Biochemist: This site on a bacterial AMP-binding enzyme C-terminal domain-containing protein mixes exposed hydrocarbon with charges of both signs. How can a nanobody cover the greasy parts without stranding a charge?

The target: MITGRNKDIIIRGGENISAKEVEELIGSHPKVDQVAVVGMPDPILGERVCAFLKPRGNETITFEEIISFLKEKKTSVLYLPERIEIIDEIPLTNVGKVDKKRLKQWIAEKLIQEGKMKTDG

The starting nanobody, numbered sequentially rather than by an antibody scheme: QVQLQESGGGLVEAGGSLRLSCLGSGLTSSIIAMGWFRQAPGKEREFVASIQSLDDRTNYADSVKGRFTISRDNAKNTVYLQMSSLKPEDTAVYYCAGAQRNRPTVWGQGTQVTVSS

Predicted complex (target, then binder):
């Protein structure tokens, strides 16, 4: 009775965003080798869009560069990521699929650390 | 850098009304959504209401739905929380917060609201 596959949905401020669609858009950028998109926790919106990017070769990629690329393609504002993270290797599960649970844990931890630094500062 | 400053808190009798303001300064163009939160003594901070900058879509906690209204005035860089039919349970420090693209959420310092019987 498994008819619905995991849709990989990010719920951002009540909007359902397909992580796969965001991945396809960002993955079309010539500097991007691999991309994995996950939801990250957000106190105002519930979840926000975070894209993990593996650059092609020795390329450097900035957040602004990705946003500009997506805007040139007339992408809906809802599909623009709120954060990118450059990563050397996108983690895989034992069966060779992208390990989005690990990516979600990683960004959640990073956000907590950023909050601690602001609290101490 | 974005800074947020709340105002409009105070003492009000149950059944009364109060309007909170949240003034933004700095690079406010980076804010994509604003929210109001509240924290009563000894409790965790809880969500009250939010408004998204692009389309003014709002969301409310069940406990305030129908009584509170969030709105904004872009010309003044200000977000409001109109509170009506106030109850003693609404007593808390109220914080505004702004979601920023590619930056951490910014928080104001808070304004006290006290609702007496």
């Amino acid at each position: 009775m498994i008819t619905g596959r995991n849709k990989d949905i990010i719920i951002r401020g009540g909007e359902n965003i397909s992580a796969k669609e965001v991945e396809e858009l960002i993955g079309s950028h010539p500097k991007v080798d691999q991309v994995a998109v996950v939801g990250m926790p957000d106190p105002i919106l519930g979840e926000r869009v975070c894209a993990f990017l593996k650059p092609r070769g020795n390329e450097t990629i900035t957040f602004e560069e990705i946003i500009s690329f997506l805007k040139e393609k007339k992408t809906s504002v809802l599909y623009l990521p709120e954060r990118i993270e450059i990563i050397d290797e996108i983690p895989l599960t034992n069966v060779g699929k992208v390990d989005k649970k690990r990516l979600k844990q990683w960004i959640a931890e990073k956000l907590i650390q950023e909050g601690k630094m602001k609290t101490d500062g | 850098q974005v800074q947020l400053q709340e105002s409009g808190g105070g003492l009000v009798e149950a059944g009364g009304s109060l309007r909170l303001s949240c003034l933004g300064s700095g690079l406010t163009s980076s804010i994509i959504a604003m929210g109001w939160f509240r924290q009563a003594p000894g409790k965790e901070r809880e969500f009250v209401a939010s408004i998204q900058s692009l389309d003014d879509r709002t969301n409310y906690a069940d406990s305030v739905k129908g009584r509170f209204t969030i709105s904004r005035d872009n010309a003044k860089n200000t977000v409001y929380l109109q509170m009506s039919s106030l109850k003693p349970e609404d007593t808390a420090v109220y914080y505004c917060a702004g979601a920023q693209r590619n930056r951490p959420t910014v928080w104001g310092q808070g304004t006290q609201v006290t609702v007496s019987s």

Structural biologist: It starts with its CDR loops and part of its framework against the target. All structures here are computed, and the binding verdicts derive from them, not from measurement.

Biochemist: Gain, loss or no change from Q52I and R57N in CDR2, with N102G and R103T in CDR3?

Structural biologist: A predicted loss. Binder Gln52 gives up its hydrogen bond to the target's Gly13 backbone, and Arg57 its salt bridge to target Glu15. Gly102 keeps a backbone hydrogen bond to target Glu82 but has no side chain to cover Phe63. Any of these could contribute.

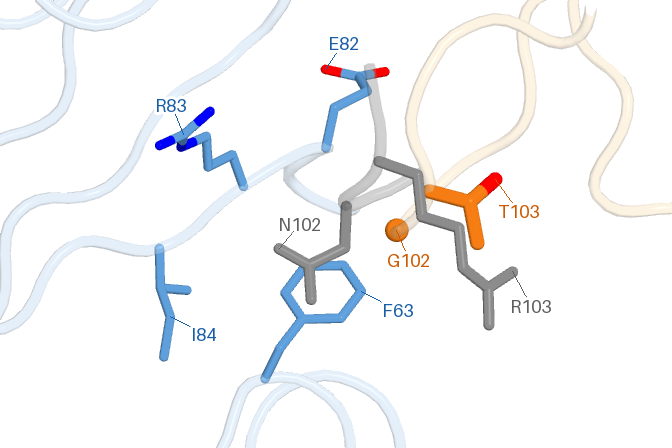
N102G and R103T near target Phe63 and Glu82, with old side chains gray, new ones orange and target residues blue. Only one of the repeated predictions is pictured each time, with dashes for its possible hydrogen bonds; some don't hold up in repeat predictions, and the text doesn't count them.

Biochemist: Does the CDR1 mutant A33I bind less or more avidly than the running best?

Structural biologist: Far less avidly, the prediction says, with no reliable docking. Binder Ala33 rests against target Leu45, probably leaving too little room for a branched side chain.

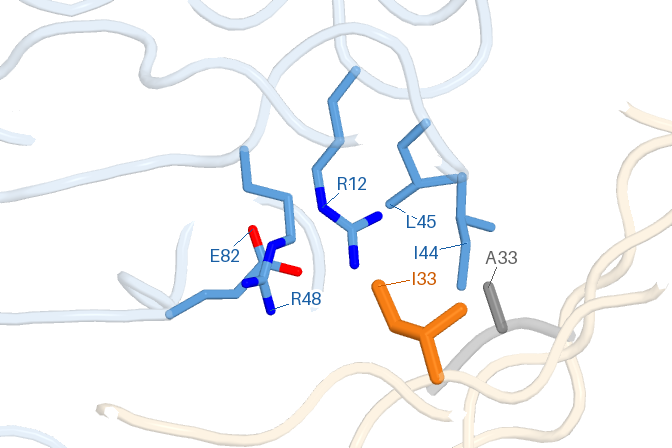
A33I beside target Ile44 and Leu45.

Biochemist: Tell me plainly whether G35S, R57Y, G98T and T105V help or harm.

Structural biologist: They harm predicted binding badly, leaving no credible complex. Tyrosine cannot replace binder Arg57's salt bridge, and enlarging the CDR1 and CDR3 glycines may crowd target Ile44. The causes aren't separable.

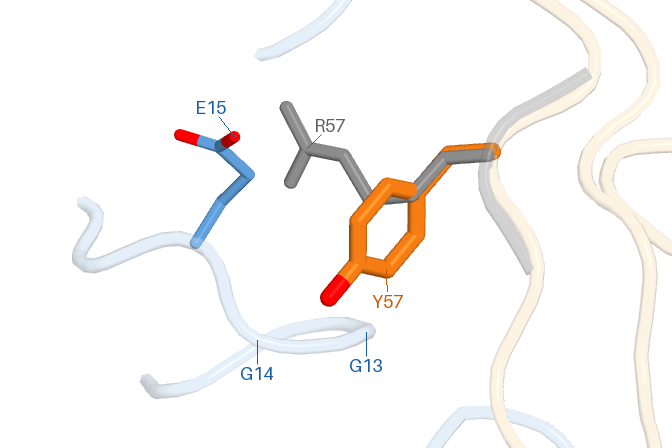
R57Y near target Glu15, laid onto the earlier design's pose.

Biochemist: Is R57E expected to increase affinity?

Structural biologist: No; a large decrease is expected, and the placement becomes uncertain. A carboxylate replaces the cation paired with target Glu15, presumably turning attraction into repulsion.

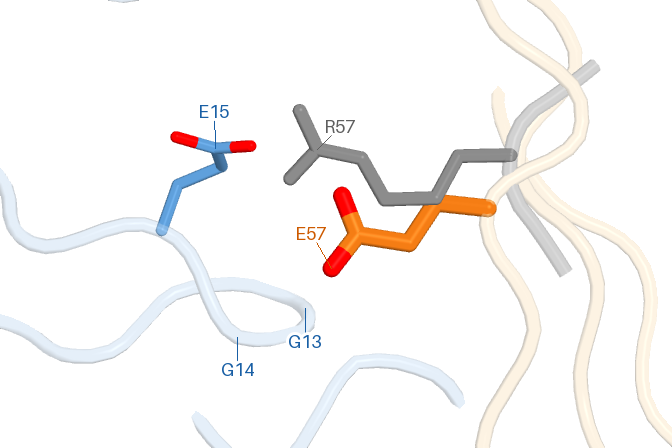
R57E beside target Gly13, Gly14 and Glu15.

Biochemist: Gain, loss or no change from A99S, in CDR3?

Structural biologist: A predicted gain, making this mutant the running best. Alanine only grazes the target, whereas serine hydrogen-bonds to its Asp42. The hydroxyl seems to satisfy that carboxylate with little added bulk. Binder Arg101 also gains a salt bridge to target Glu82.

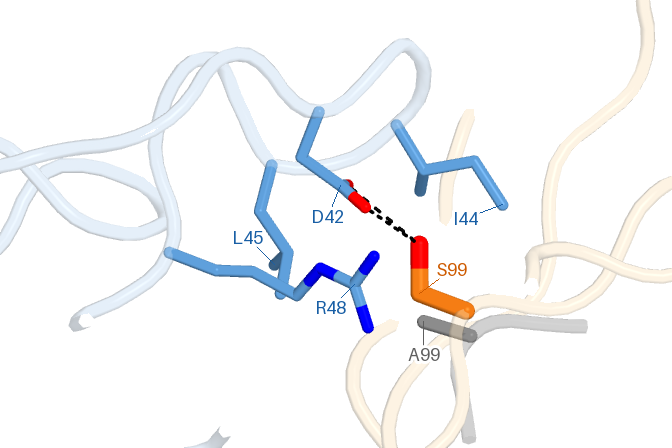
A99S near target Asp42 and Arg48.

Biochemist: With G35S, L54I, R101V and P104I, is binding less or more avid?

Structural biologist: Much less avid in the model, which finds no convincing arrangement. Valine probably cannot match binder Arg101's reach to target Phe63 and Glu82, though the other mutations may share the blame.

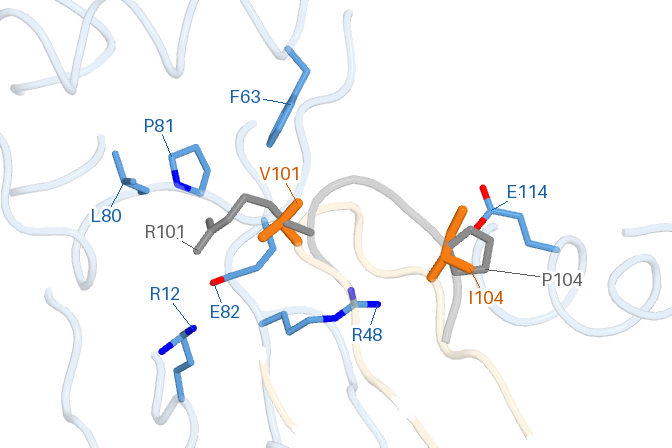
R101V and P104I near target Phe63, Glu82 and Glu114, laid onto the earlier design's pose.

Biochemist: Does R101W alone help or harm?

Structural biologist: Neither, really, as predicted, so Arg101 stays. Tryptophan lies against target Phe63, Leu80 and Glu82. It gives up arginine's salt bridge and hydrogen bonds but removes a positive charge near target Arg12, and these effects may cancel.

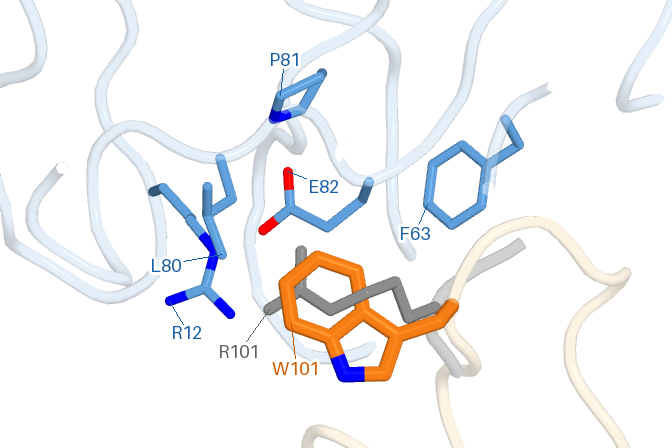
R101W among target Arg12, Phe63, Leu80 and Glu82.

Biochemist: Are I32T, S50T, L54M and S99T expected to increase affinity?

Structural biologist: No; a decrease is expected. In CDR1, Thr32 trades packing for hydrogen bonds to target Arg12 and Glu82. Binder Thr99 adds packing but loses the bond to target Asp42, and Arg101's salt bridge disappears. The new contacts apparently don't compensate.

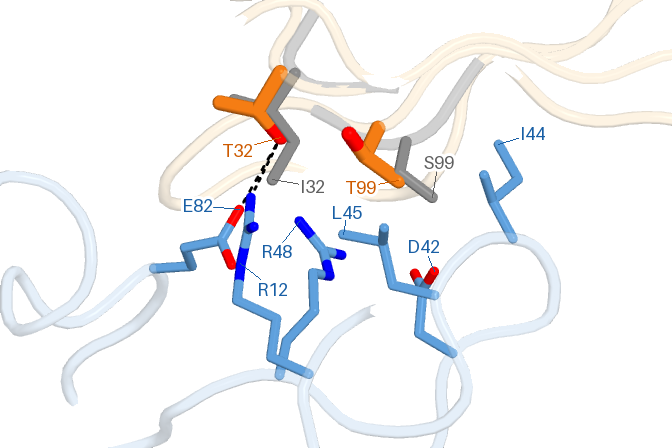
S99T and I32T near target Arg12, Asp42 and Glu82.

Biochemist: Gain, loss or no change from S99A with R101E?

Structural biologist: A large predicted loss, without a dependable binding mode. The starting design docks with Ala99, which implicates the binder's new glutamate, probably repelled by target Glu82 and ill suited to Phe63.

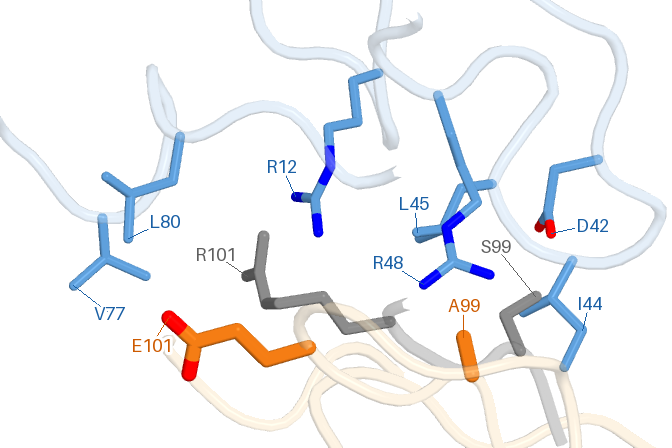
R101E and S99A near target Arg12, Asp42 and Leu80.

Biochemist: Does the M34V, S53M, L54R and R101W mutant bind less or more avidly?

Structural biologist: More avidly, by prediction, and it becomes the running best. In CDR2, Arg54 keeps leucine's contact with target Val77 and adds a salt bridge to Glu15. Binder Gln52 now hydrogen-bonds to target Arg12, and Asn102 to the target's Ile84 backbone. Binder Val34 and Met53 contribute little contact. R101W alone is neutral, so the gain seems to need something else in the set.

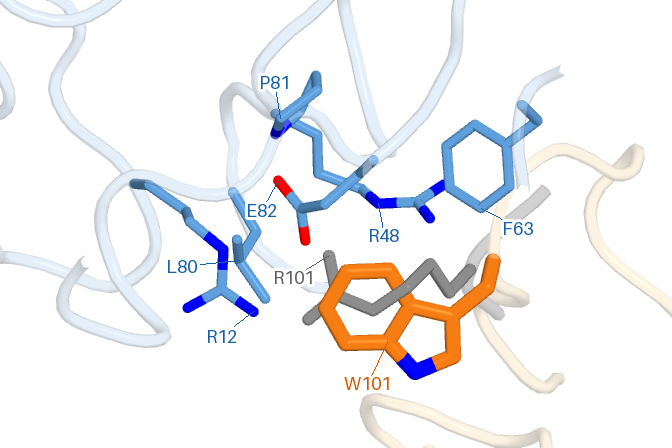
R101W against target Phe63, Leu80 and Glu82.

Biochemist: Plainly, do S50I and R57K help or harm?

Structural biologist: They do severe harm in the prediction, and the docking is unresolved. Binder Ser50, in CDR2, lies at the edge of target Ile44, where isoleucine may not fit. Lysine keeps the charge facing target Glu15, so crowding is my tentative explanation.

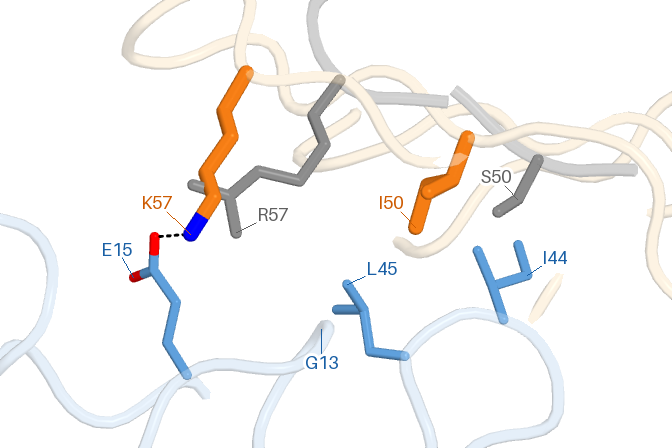
R57K and S50I near target Glu15 and Ile44.

Biochemist: Should we expect higher affinity from I32T, A33S, S99N and N102G?

Structural biologist: No; a steep drop is expected. Binder Asn99 hydrogen-bonds to target Asp42 and Arg48, but Thr32, Ser33 and Gly102 loosen the packing on target Glu82, Leu45 and Phe63, respectively. The bond to target Ile84 goes too. Added hydrogen bonding seems unable to repay that.

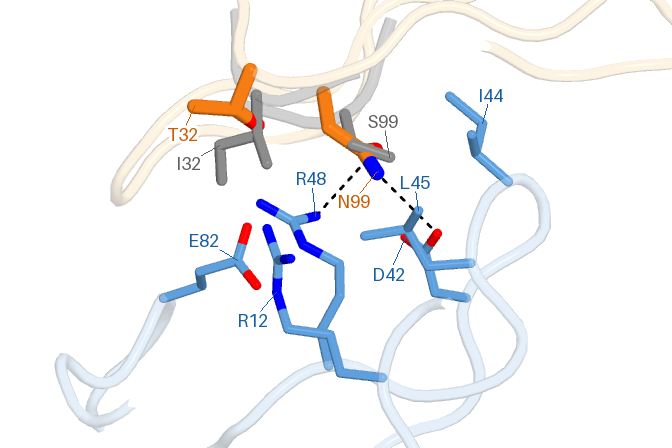
S99N and I32T near target Asp42, Arg48 and Glu82.

Biochemist: Gain, loss or no change from W101E and N102I?

Structural biologist: A heavy predicted loss, with no trustworthy placement. Both replaced residues cover target Phe63, and the mutant swaps a broad ring for an acid near target Glu82, a likely mismatch.

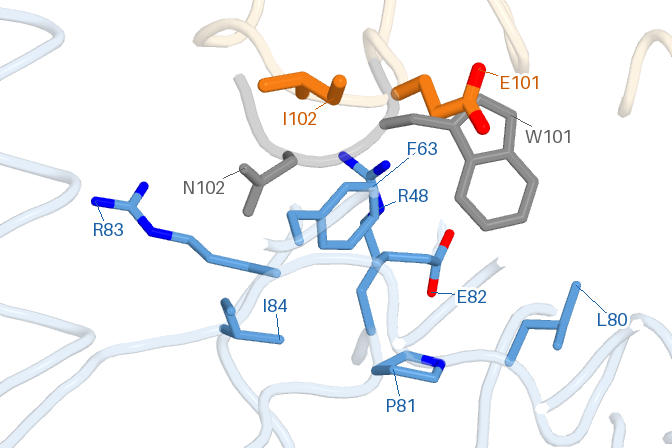
W101E and N102I near target Phe63, Glu82 and Ile84.

Biochemist: Less or more avid with S99I and W101T?

Structural biologist: Far less, as modelled; the complex is poorly defined. Isoleucine has no hydroxyl for target Asp42, and threonine offers target Phe63 much less surface. Either could matter.

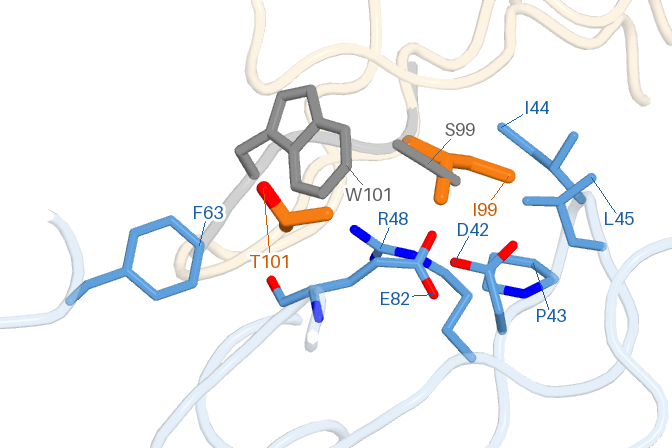
W101T and S99I near target Asp42 and Phe63, laid onto the earlier design's pose.

Biochemist: Do A33S and R54N help or harm?

Structural biologist: They greatly harm predicted binding. Both still touch their target partners, Leu45 and Val77, but the salt bridge from binder position 54 to target Glu15 is gone. A hydroxyl against leucine may also be costly.

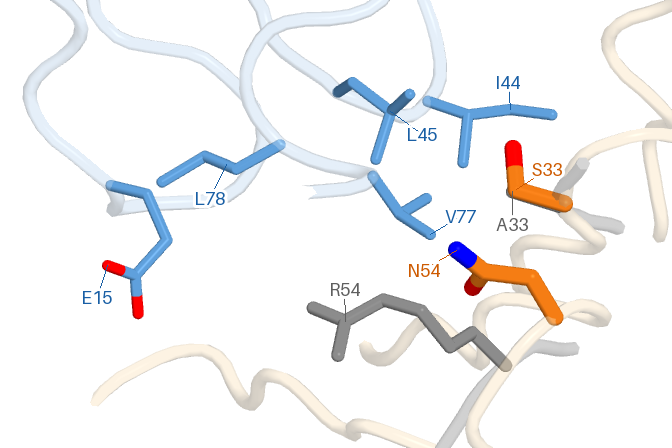
A33S and R54N near target Glu15, Leu45 and Val77.

Biochemist: Are A33I, R57N, N102Y and T105G expected to increase affinity?

Structural biologist: No; a large decrease is expected, with no reliable fit. A33I is damaging alone, and R57N removes a cation from beside target Glu15, so we learn little about the CDR3 mutations.

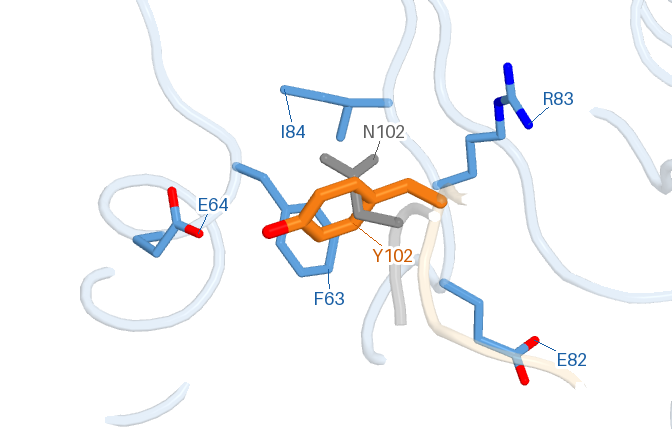
N102Y near target Phe63 and Glu82, laid onto the earlier design's pose.

Biochemist: Gain, loss or no change from I32F, A33M, S99Y and P104V?

Structural biologist: A large predicted loss, with the docking in doubt. Bigger side chains plausibly overfill the space around target Leu45 and Asp42, while valine removes the proline ring that meets target Glu114.

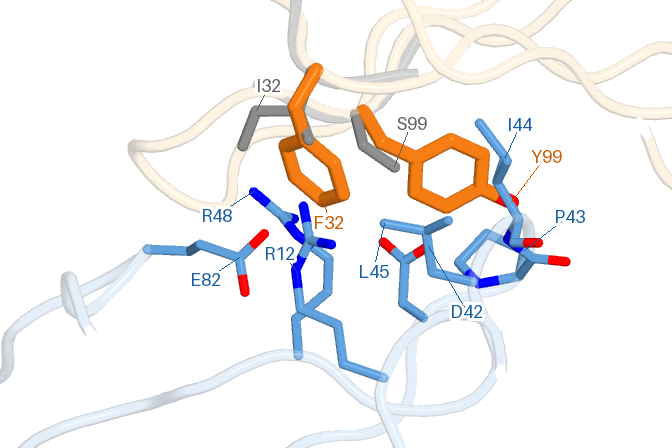
I32F and S99Y near target Asp42, Leu45 and Glu82, laid onto the earlier design's pose.

Biochemist: Does the I31L and R57K mutant bind less or more avidly?

Structural biologist: More avidly, in the prediction, so both are kept. Lys57 retains the salt bridge to target Glu15 and the hydrogen bond to Gly13's backbone, while CDR1's Leu31 makes no lasting contact. The contacts don't explain the gain, but lysine's acceptability here points to S50I in the earlier pairing.

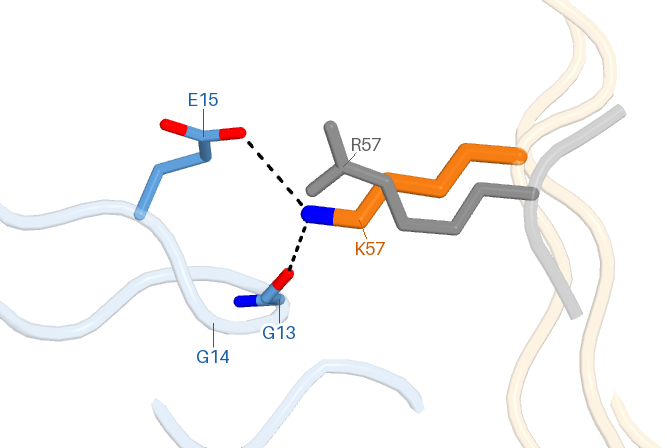
R57K beside target Gly13 and Glu15.

Biochemist: Which design is best overall?

Structural biologist: That one, carrying I31L, M34V, S53M, L54R, R57K, A99S and R101W. Its modelled interface is confident, and its predicted binding far better than the starting design's.

Its sequence: QVQLQESGGGLVEAGGSLRLSCLGSGLTSSLIAVGWFRQAPGKEREFVASIQMRDDKTNYADSVKGRFTISRDNAKNTVYLQMSSLKPEDTAVYYCAGSQWNRPTVWGQGTQVTVSS

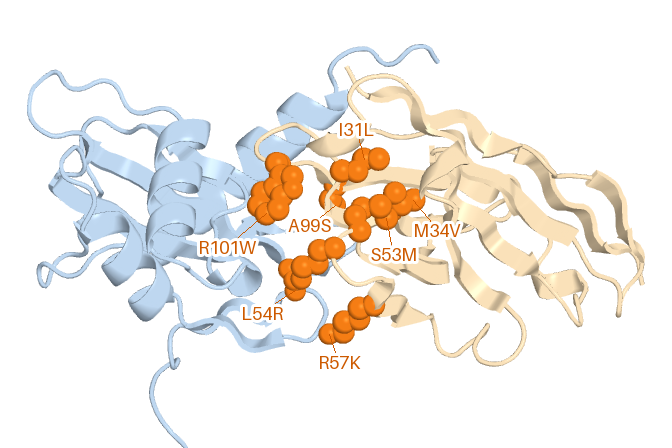
The whole final complex, target pale blue and binder pale orange, with side chains that differ from the start as orange spheres.

Biochemist: So what does this target want from a binder?

Structural biologist: The predictions favor a cation at binder position 57 for target Glu15, a small hydrogen-bond donor at 99 for Asp42, and tryptophan or arginine at 101 across Phe63 and Glu82. Binder Gln52 and Asn102 supply further hydrogen bonds. Arg54 accompanies a gain, although in the final model it lies against target Val77 and Leu78, near Arg12, without its salt bridge.

Binder Ala33 meets target Leu45, while framework Phe37 and Trp107, never varied, cover the target's Pro43 and Ile44 patch. The predictions disfavor acids at binder positions 57 and 101, bulk at 33 and probably 50, and trading away packing for extra hydrogen bonds.